# An antibody on a thioredoxin domain: reading an interface one substitution at a time

The binder in these notes covers a mixed surface. Part of it is helix, part is the edge of some strands, and between them runs a loop that begins acidic and ends strongly basic. A good partner must therefore offer different chemistry at different points. The surface belongs to the thioredoxin domain of 5'-adenylylsulfate reductase-like 2 from rice.

The structures and the outcomes below were all computed; nobody measured binding, and every effect on it is a prediction.

The target sequence: GDAAPVCTRPSAAEAIVGSPEACRSPLRRPLGVTEGDDAILARAVNLLHANKEDFAAVLFYASWCPFSQECRLRFEKLACIFPTIRHLAIEESTVRLRTRYRYGIHGYPTLFLINSTVRVRYHGPRTVKSLAAFYNDVSG

The binder is an antibody Fv, a heavy variable domain (VH) paired with a light one (VL). Residues are numbered sequentially along each chain, not by an antibody scheme.

The starting sequence: VH: DVQLQESGPSLVKPSQTLSLTCSVTGDSISDNQWSWIRKFPGNRLEYMGFVDYDGNTYYNPSLKSRISITRDTSKNQYYLDLNSVTTEDTATYYCANRAGPYWGQGTLVTVSA VL: DIVLTQSPATLSVTPGNSVSLSCRASQSIYLSLHWYQQKSHESPRLLIKYRSDRVSGIPSRFSGSGSGTDFTLSINSVETEDFGMYFCQQTFSLPRTFGGGTKLEIK

Here is the predicted structure of the unmutated complex.
């Protein structure tokens, strides 16, 4: 059925932040994490440069890496919490070499918040709480 | 658009080396990662291995001692060598980019005396 | 190796009806499950990546769901061009593995 794509987290603090009700808010279009590639990333960056969107969150991850997969799941929760930010997940095998160098990707997962002028790489703990704080700090 | 095409012999004798070429157009070999997959009679698919941006390879352990994947960036081609084949290596062989969605048309290779 | 078990092996359907194809993994693969279609004499065609992300150009009647070990490909209102083989593939653990396939055929 229409089982909501909400994951119930065991931590009370994490569960509160990732409330299923937040993901189920009536949105006019489907939002959430988009699985992207170089072309989709380029289009998202162009929308930022054209000032049609304020921020995009980009997660470079590896499907064979448990740390990446755990981060990928938390990224889905963040897309529910920050529905106005486009969330792109880009698996490492879709990333062309030139993109790897352009973004300085040396390991996975790697997370950026991007606007029209800056790219901010995330270096902190990969909990929903810490990631949400990062989103708030960068997007203000 | 990206296109991949397999080429090589359709018949190989047991104990010989199966050698296939994948020719790539619309993309640079060095700017992507490339795989070999095979489909046995009876519709079983097996992922054989891949070569990455730096030329490093991963091989399915079931084939590690017999398989080699190489590339030639000047010809924009990559290759499969499978040593010491038996009739159980009879399959349709596909080249594909590692992520999908690009696949060659496939080439049937029969191993028979 | 992670074993993917697809069921049923064969599914007979009258065009216009809806179907669900199952893929079960021998261990959790998170969201790293993909669906391919292969028609006779053609190469595999990627339909759904990462559980539920439909590839550009794939009709909306195809959808994917599940997580962990149990995954489903749904086809709403099957059309005549949909008949053929369907394979799931996991990319969580090396080697990447495929399911044994489900043949979708006209009833």

In the starting model, VH covered the target's loop from Glu92 to Arg96 and the helix that follows. VH Asp27 and Asp31 made salt bridges to the target's arginines, VH Arg98 made one to its Glu92, and VH Tyr53 hydrogen-bonded to its backbone. VL sat over the helix around the target's Gln69 and Leu73, and over its strand residues Glu35, Tyr61 and Glu91. Each step below was compared with the parent sequence, meaning the best design up to that point.

## CDR-H3 and the Glu92–Thr94 loop

The first step was A99I in VH, in CDR-H3. The variant was predicted to bind worse, so the parent sequence stayed as it was. Ala99 had rested against the target's Ser93 and Thr94, a small residue against two small polar ones. The model gave no dependable placement for Ile99. A likely reason is bulk: Ile is larger and branched close to the backbone, which may not have suited this tight contact.

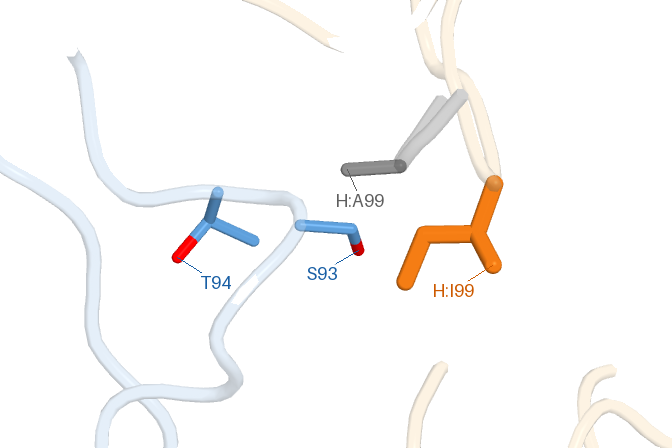
VH A99I, laid onto the earlier design's pose, beside the target's Ser93 and Thr94, with the old side chain gray, the new one orange and the target blue. Dashes in these pictures mark polar contacts in a single prediction; some don't hold up in repeat predictions, and the text doesn't count them.

The second step joined Q33N + A99T, both in VH. Together they were predicted to impair binding, and the parent sequence was kept. Gln33, in CDR-H1, had hydrogen-bonded to the target's Glu92, while Ala99 touched Ser93 and Thr94. Neither new side chain could be placed reliably. Asn carries the same amide as Gln on a shorter chain, so it may have reached Glu92 less well, but the pair was not separated and the blame cannot be assigned.

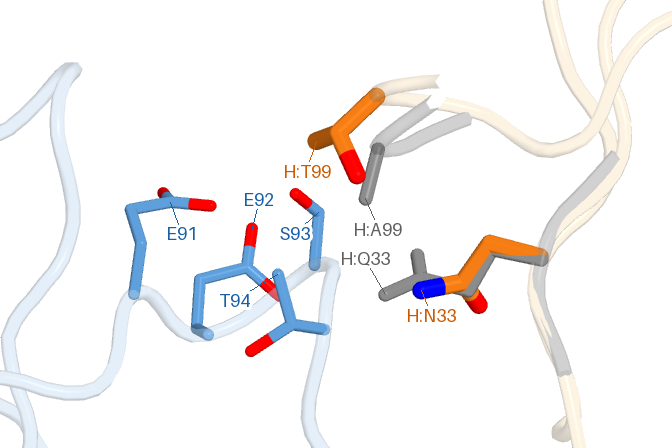
VH Q33N and A99T, laid onto the earlier design's pose, near the target's Glu91, Glu92, Ser93 and Thr94.

The third step paired R98V in VH with K49N in VL. This variant, too, was predicted to bind worse and was set aside. VH Arg98 had formed a salt bridge with the target's Glu92 and lain against Ser93; VL Lys49, a framework residue, had lain against the target's Glu35. Both substitutions removed a positive charge facing an acid, which probably contributed, though the step could not show which loss mattered more.

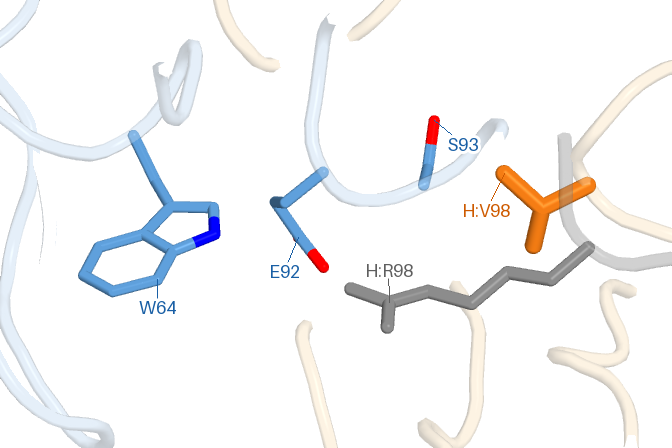
VH R98V near the target's Trp64, Glu92 and Ser93.

## CDR-L1, CDR-L3 and the helical face

The next step moved to CDR-L1 with a single substitution, L31F in VL. It was predicted to improve binding, and the variant became the parent sequence. Leu31 had touched only the target's Leu73. Phe31 reached Pro20, Arg72, Leu73 and Glu76. Its larger aromatic face probably covered more of the helix, and because nothing else was changed, the predicted gain belongs to this substitution. Nearby, VL Phe92 now touched the target's Ala13, and VL Leu94 its Pro10.

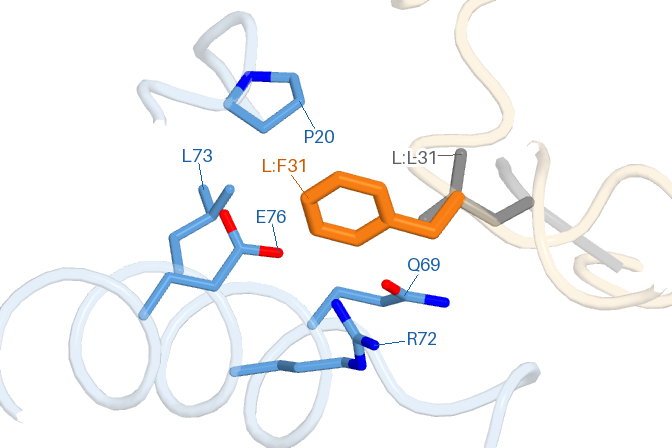
VL L31F with the target's Pro20, Gln69, Arg72, Leu73 and Glu76.

The following step combined D31W + Q33Y in VH with Y30H in VL. The result was predicted to bind far worse, and the Phe31 design remained the parent. VH Asp31 had made salt bridges to the target's Arg96 and Arg98 and hydrogen bonds along the backbone there. VH Gln33 had held Glu92, and VL Tyr30 had lain over Ile16, Gln69 and Leu73. None of the three replacements had a trustworthy position. Trp has no charge to offer two arginines, a plausible part of the loss, but the three changes were never tested apart.

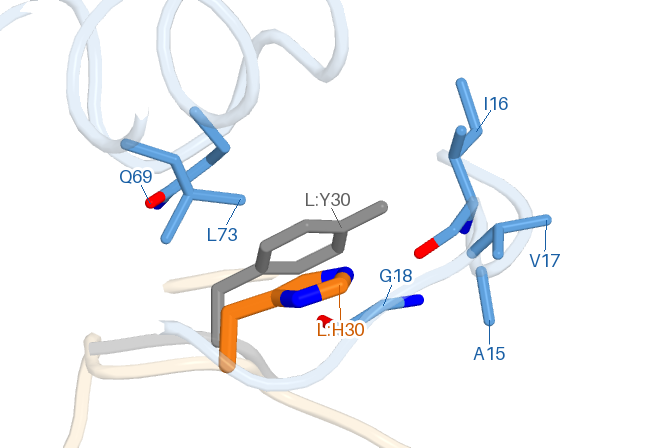
VL Y30H, laid onto the earlier design's pose, near the target's Ala15, Ile16, Val17, Gly18, Gln69 and Leu73.

Next came L94R alone, in CDR-L3 of VL. It was predicted to impair binding severely, and it was not carried forward. Leu94 had made one modest contact, with the target's Pro10, and the model could not settle where Arg94 would go. Losing that contact does not by itself explain so large a drop.

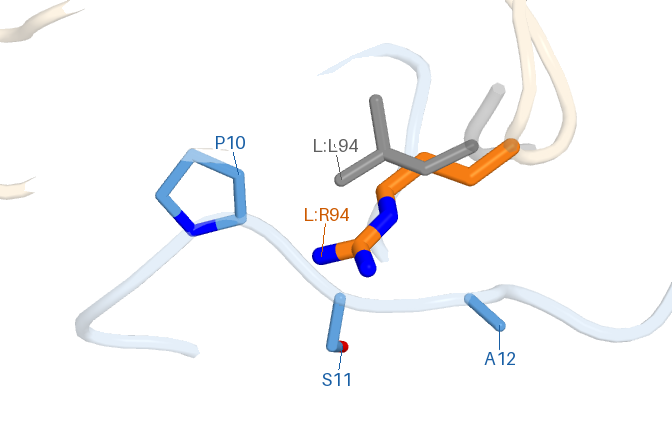
VL L94R near the target's Pro10, Ser11 and Ala12.

## The arginine cluster and the Glu35–Glu91 strands

This step joined D31E in VH with Y50F + F92R in VL. The combination was predicted to bind better and became the new parent sequence. VH Glu31 kept the acid's salt bridges to the target's Arg96 and Arg98, and also lay against Arg98. VL Phe50 gave up Tyr50's hydrogen bond to the target's Glu91 but still covered Glu35 and Glu91. VL Arg92 kept contact with Gln69 and lost Ala13. Elsewhere, VH Asp54 formed a salt bridge with the target's Arg100, and VL Lys49 formed one with its Asp37. VL Ser32 and Thr91 lost hydrogen bonds to Gln69 and Ser63. The added salt bridges may have outweighed those losses, but no single substitution can claim the credit.

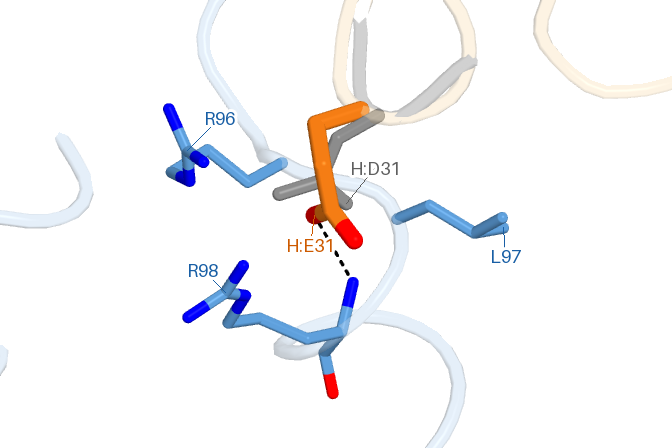
VH D31E with the target's Arg96, Leu97 and Arg98.

F50K + R92K, both in VL, followed. They were predicted to bind far worse, and the parent sequence was unchanged. Phe50 had covered the target's Glu35 and Glu91, and Arg92 had rested on its Gln69; neither lysine was confidently placed. Charge does not account for this result. Lys50 would have faced two acids, and Lys92 kept the positive charge of Arg92. The contacts leave the drop unexplained.

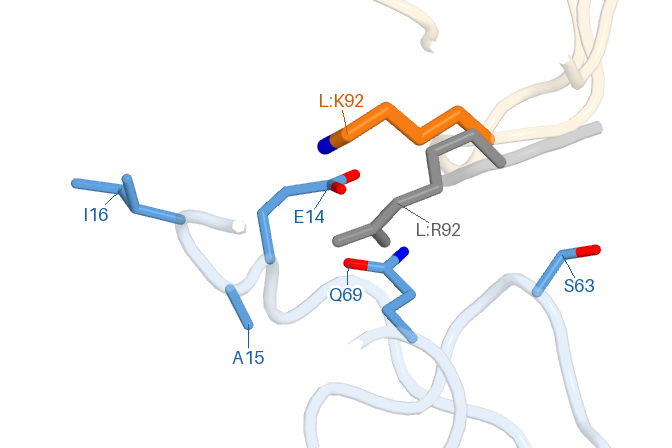
VL R92K near the target's Glu14, Ala15, Ile16, Ser63 and Gln69.

The next step put E31D + A99Y in VH together with Q27K in VL. Predicted binding fell sharply, and the variant was dropped. VH Glu31 had been bridging the target's Arg96 and Arg98, VH Ala99 had touched Thr94, and VL Gln27 had no steady contact with the target. The model was unsure of all three new side chains. Asp31 restored a residue of the starting design and kept the negative charge, so the much larger Tyr99 is the more natural suspect, though this step did not isolate it.

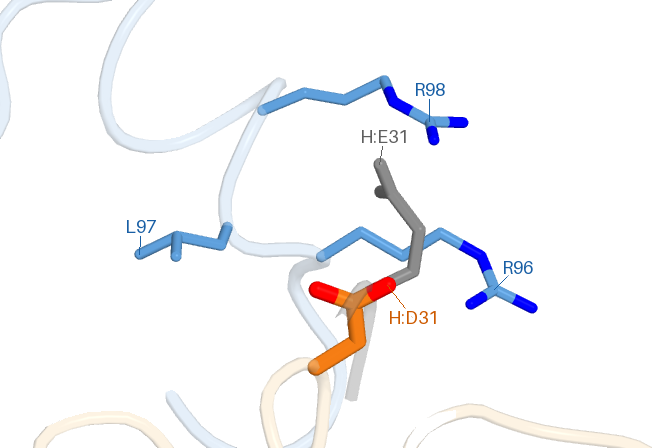
VH E31D with the target's Arg96, Leu97 and Arg98.

A99V in VH was then tried with F50P + L94V in VL. This was another variant predicted to bind far worse, and the parent sequence stood. Ala99 had touched the target's Thr94, Phe50 had covered Glu35 and Glu91, and Leu94 had lain against Pro10 and Trp64. No replacement was placed with any certainty. Val, like Ile, is branched and bulkier than Ala, which may again have been unwelcome at position 99, but the two VL changes could equally have done the damage.

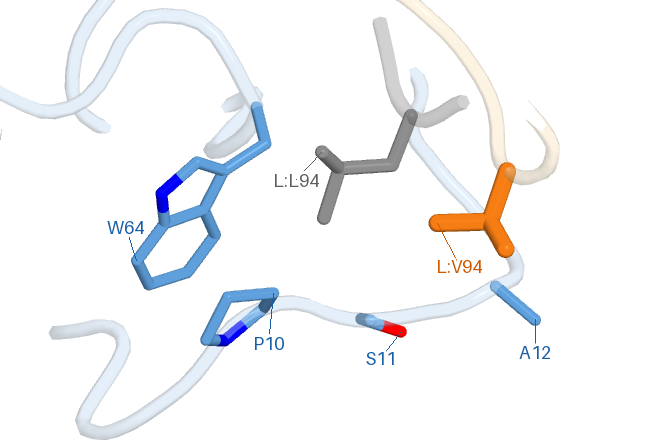
VL L94V near the target's Pro10, Ser11, Ala12 and Trp64.

The step after that combined R98D in VH with T91I + R92F in VL. It was predicted to impair binding severely, and nothing was carried forward. VH Arg98 had held the target's Glu92 by a salt bridge. VL Thr91 had used its own backbone to hydrogen-bond to Ser63, and VL Arg92 had rested on Gln69. All three new residues lacked a reliable position. Asp98 would have set a negative charge near Glu92, so repulsion probably hurt, but the VL changes came along with it.

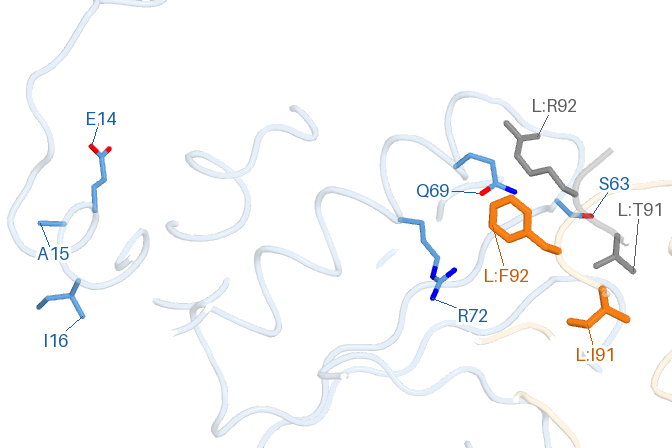
VL T91I and R92F near the target's Glu14, Ala15, Ile16, Ser63, Gln69 and Arg72.

## The rim: CDR-H1, CDR-L2 and the end of CDR-L3

S30Y, in CDR-H1 of VH, was tried by itself. Predicted binding was about the same, and the parent sequence was retained. Ser30 had only grazed the target's Leu97, and Tyr30 did no more than that, so the larger aromatic ring found little to cover. Around it, VL Phe50 gained contact with Thr94 while VH Ala99 lost it, and VL Asp53 came close to the target's Asp37, a pairing of like charges.

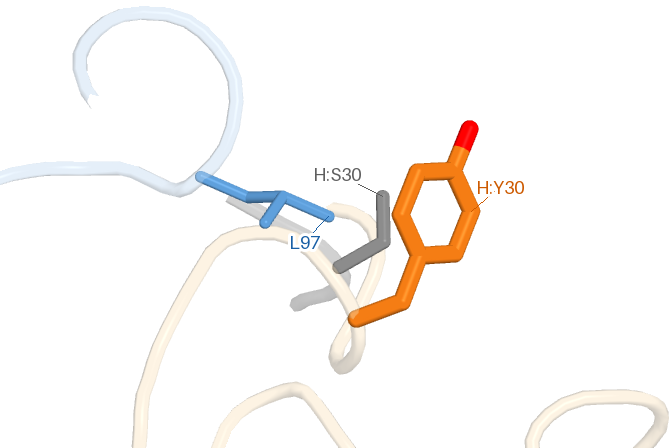
VH S30Y beside the target's Leu97.

L94R + P95V, neighbors in CDR-L3 of VL, came next. The pair was predicted to improve binding and was carried forward as the new parent sequence. Arg94 touched the target's Pro10 and Trp64, just as Leu94 had, while position 95 had no steady contact before or after. VH Tyr53 gained a hydrogen bond to the backbone of Glu92 but lost its contact with Arg100, and the backbone bond from VL Thr91 to Ser63 disappeared. These mixed changes do not clearly explain the gain. L94R had been tried alone in an earlier parent, with the opposite result, so its effect seems to depend on its surroundings; whether Val95 or the other changes made the difference is unknown.

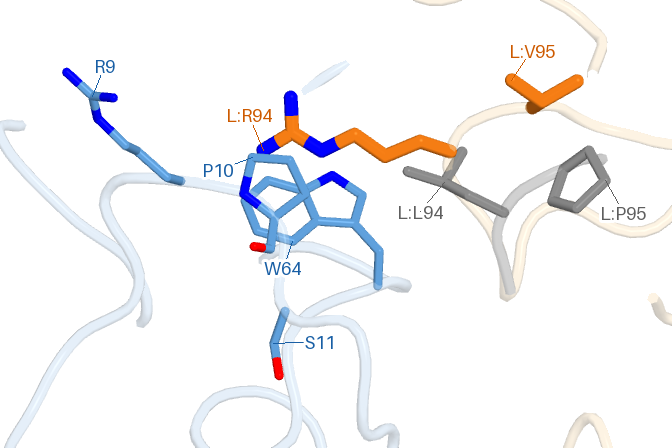
VL L94R and P95V near the target's Arg9, Pro10, Ser11 and Trp64.

The next step was D53A + T91S, both in VL. It was predicted to bind better, and it replaced the parent sequence. Asp53, in CDR-L2, had lightly brushed the target's Glu35, and Ala53 did the same without the charge. Ser91 formed a hydrogen bond to Ser63, where Thr91 had made only slight contact. VH Tyr53 regained Arg100 and VL Phe50 gained Thr94, while VH Glu31 lost its salt bridge with Arg96 and VH Arg98 its contact with Ser93. Removing an acid from beside Glu35 may have eased repulsion, but the two substitutions share the credit.

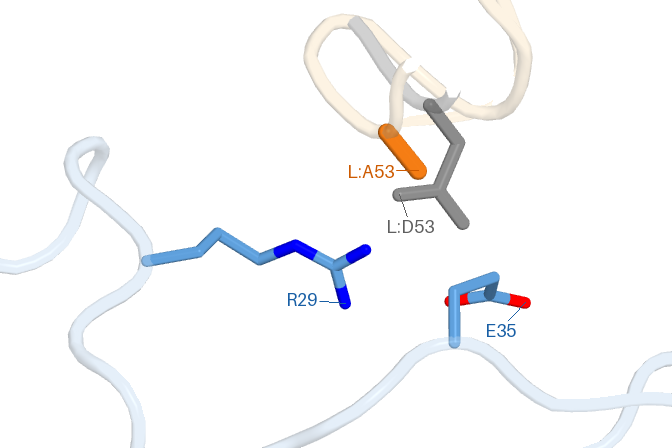
VL D53A near the target's Arg29 and Glu35.

## Return to Ser93–Thr94 and the strand surface

A99Q returned to CDR-H3 of VH as a single change. It was predicted to bind about as well as its parent, which was kept. Gln99 met the target's Ser93 and Thr94, exactly as Ala99 had. Gln is longer than Ala but polar and unbranched near the backbone, which may be why it was tolerated here, with no visible benefit from its amide.

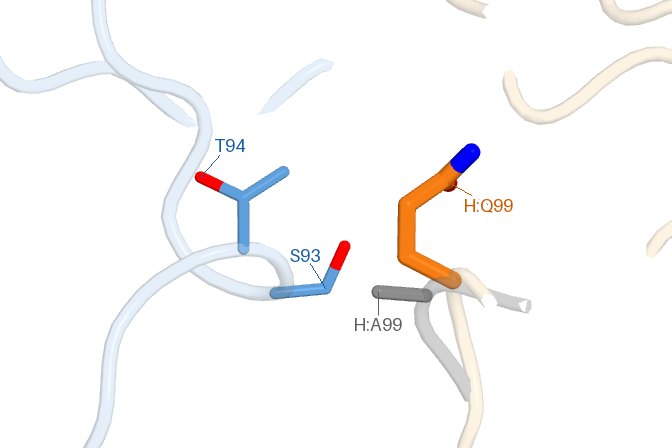
VH A99Q, with the old binder laid onto the new pose, beside the target's Ser93 and Thr94.

F50L, in CDR-L2 of VL, was also made alone. No real change in binding was predicted, and the parent sequence held. Phe50 had covered the target's Glu35, Glu91 and Thr94; Leu50 kept the two acids and lost Thr94. A smaller greasy side chain apparently covered enough of this surface, so the aromatic ring does not look essential.

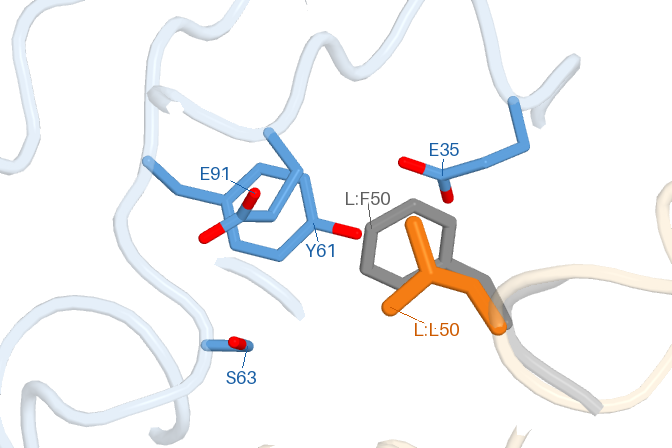
VL F50L, with the old binder laid onto the new pose, near the target's Glu35, Tyr61, Ser63 and Glu91.

The last step joined S30L in VH with F50S + R94S in VL. Predicted binding again stayed level, and the parent sequence was not replaced. VH Leu30 still only skimmed the target's Leu97. VL Ser50 exchanged Phe50's broader coverage for a hydrogen bond to Glu35, and VL Ser94 touched Pro10 where Arg94 had touched Trp64. VL Lys49 added a hydrogen bond to the backbone of Gly36. The new polar contacts may have offset the lost packing, but the bundle hides any opposing effects.

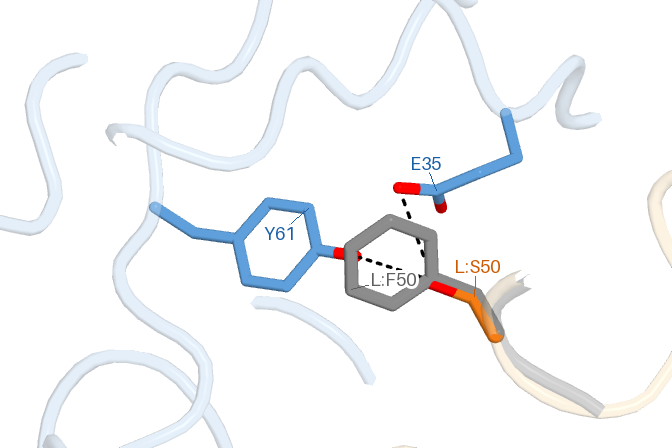
VL F50S, with the old binder laid onto the new pose, near the target's Glu35 and Tyr61.

## What this surface asks of a binder

The best design overall was the one that gained D53A + T91S, and it was predicted to bind far better than the starting sequence.

The final sequence: VH: DVQLQESGPSLVKPSQTLSLTCSVTGDSISENQWSWIRKFPGNRLEYMGFVDYDGNTYYNPSLKSRISITRDTSKNQYYLDLNSVTTEDTATYYCANRAGPYWGQGTLVTVSA VL: DIVLTQSPATLSVTPGNSVSLSCRASQSIYFSLHWYQQKSHESPRLLIKFRSARVSGIPSRFSGSGSGTDFTLSINSVETEDFGMYFCQQSRSRVRTFGGGTKLEIK

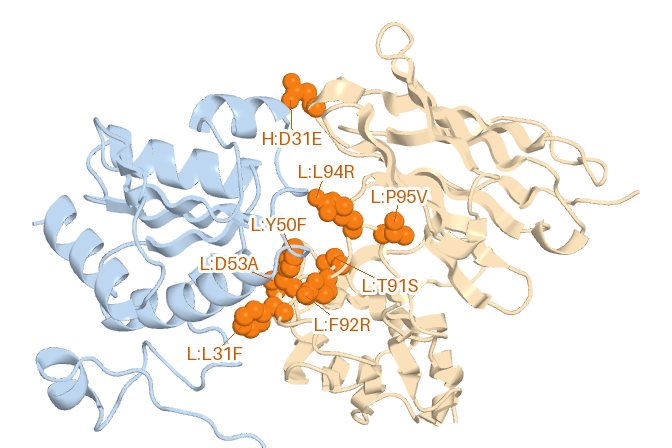
The whole final complex, with the target pale blue, the binder pale orange and the side chains that differ from the start shown as orange spheres.

The predictions favored matching charge along the target's loop. Its arginines, from Arg96 to Arg100, were met by acids at VH 27, 31 and 54. At VH 31 both Asp and Glu appeared in well-ranked designs, while Trp appeared only in a failing bundle. The target's Glu92 was met by VH Arg98 and Gln33. Every variant that replaced either one was predicted to bind worse, though always alongside other changes, so keeping both is prudent rather than proven.

At VH 99, against Ser93 and Thr94, the predictions favored Ala, with Gln about equal. Ile alone was worse, and Thr, Val and Tyr appeared only in losing combinations, so branched or bulky residues are best avoided there.

On the helical face, the clearest lesson is VL 31, where Phe in place of Leu was favored on its own. VL Tyr30 is worth keeping, with the caution that its one replacement was tested in company. At VL 50, over Glu35 and Glu91, Phe and Leu were about equal and Ser was tolerated in a bundle; Lys and Pro appeared only in bundles that did far worse.

The rest of CDR-L3 depends more on context. Ser at VL 91, Arg at 92, and Arg at 94 with Val at 95 all belong to the best design, but none was shown to help by itself, and Arg94 alone was strongly disfavored in an earlier background. Ala at VL 53 avoids placing an acid near Glu35, a sensible choice that also lacks an isolated test. VH 30 touches the target so lightly that enlarging it brought no predicted gain.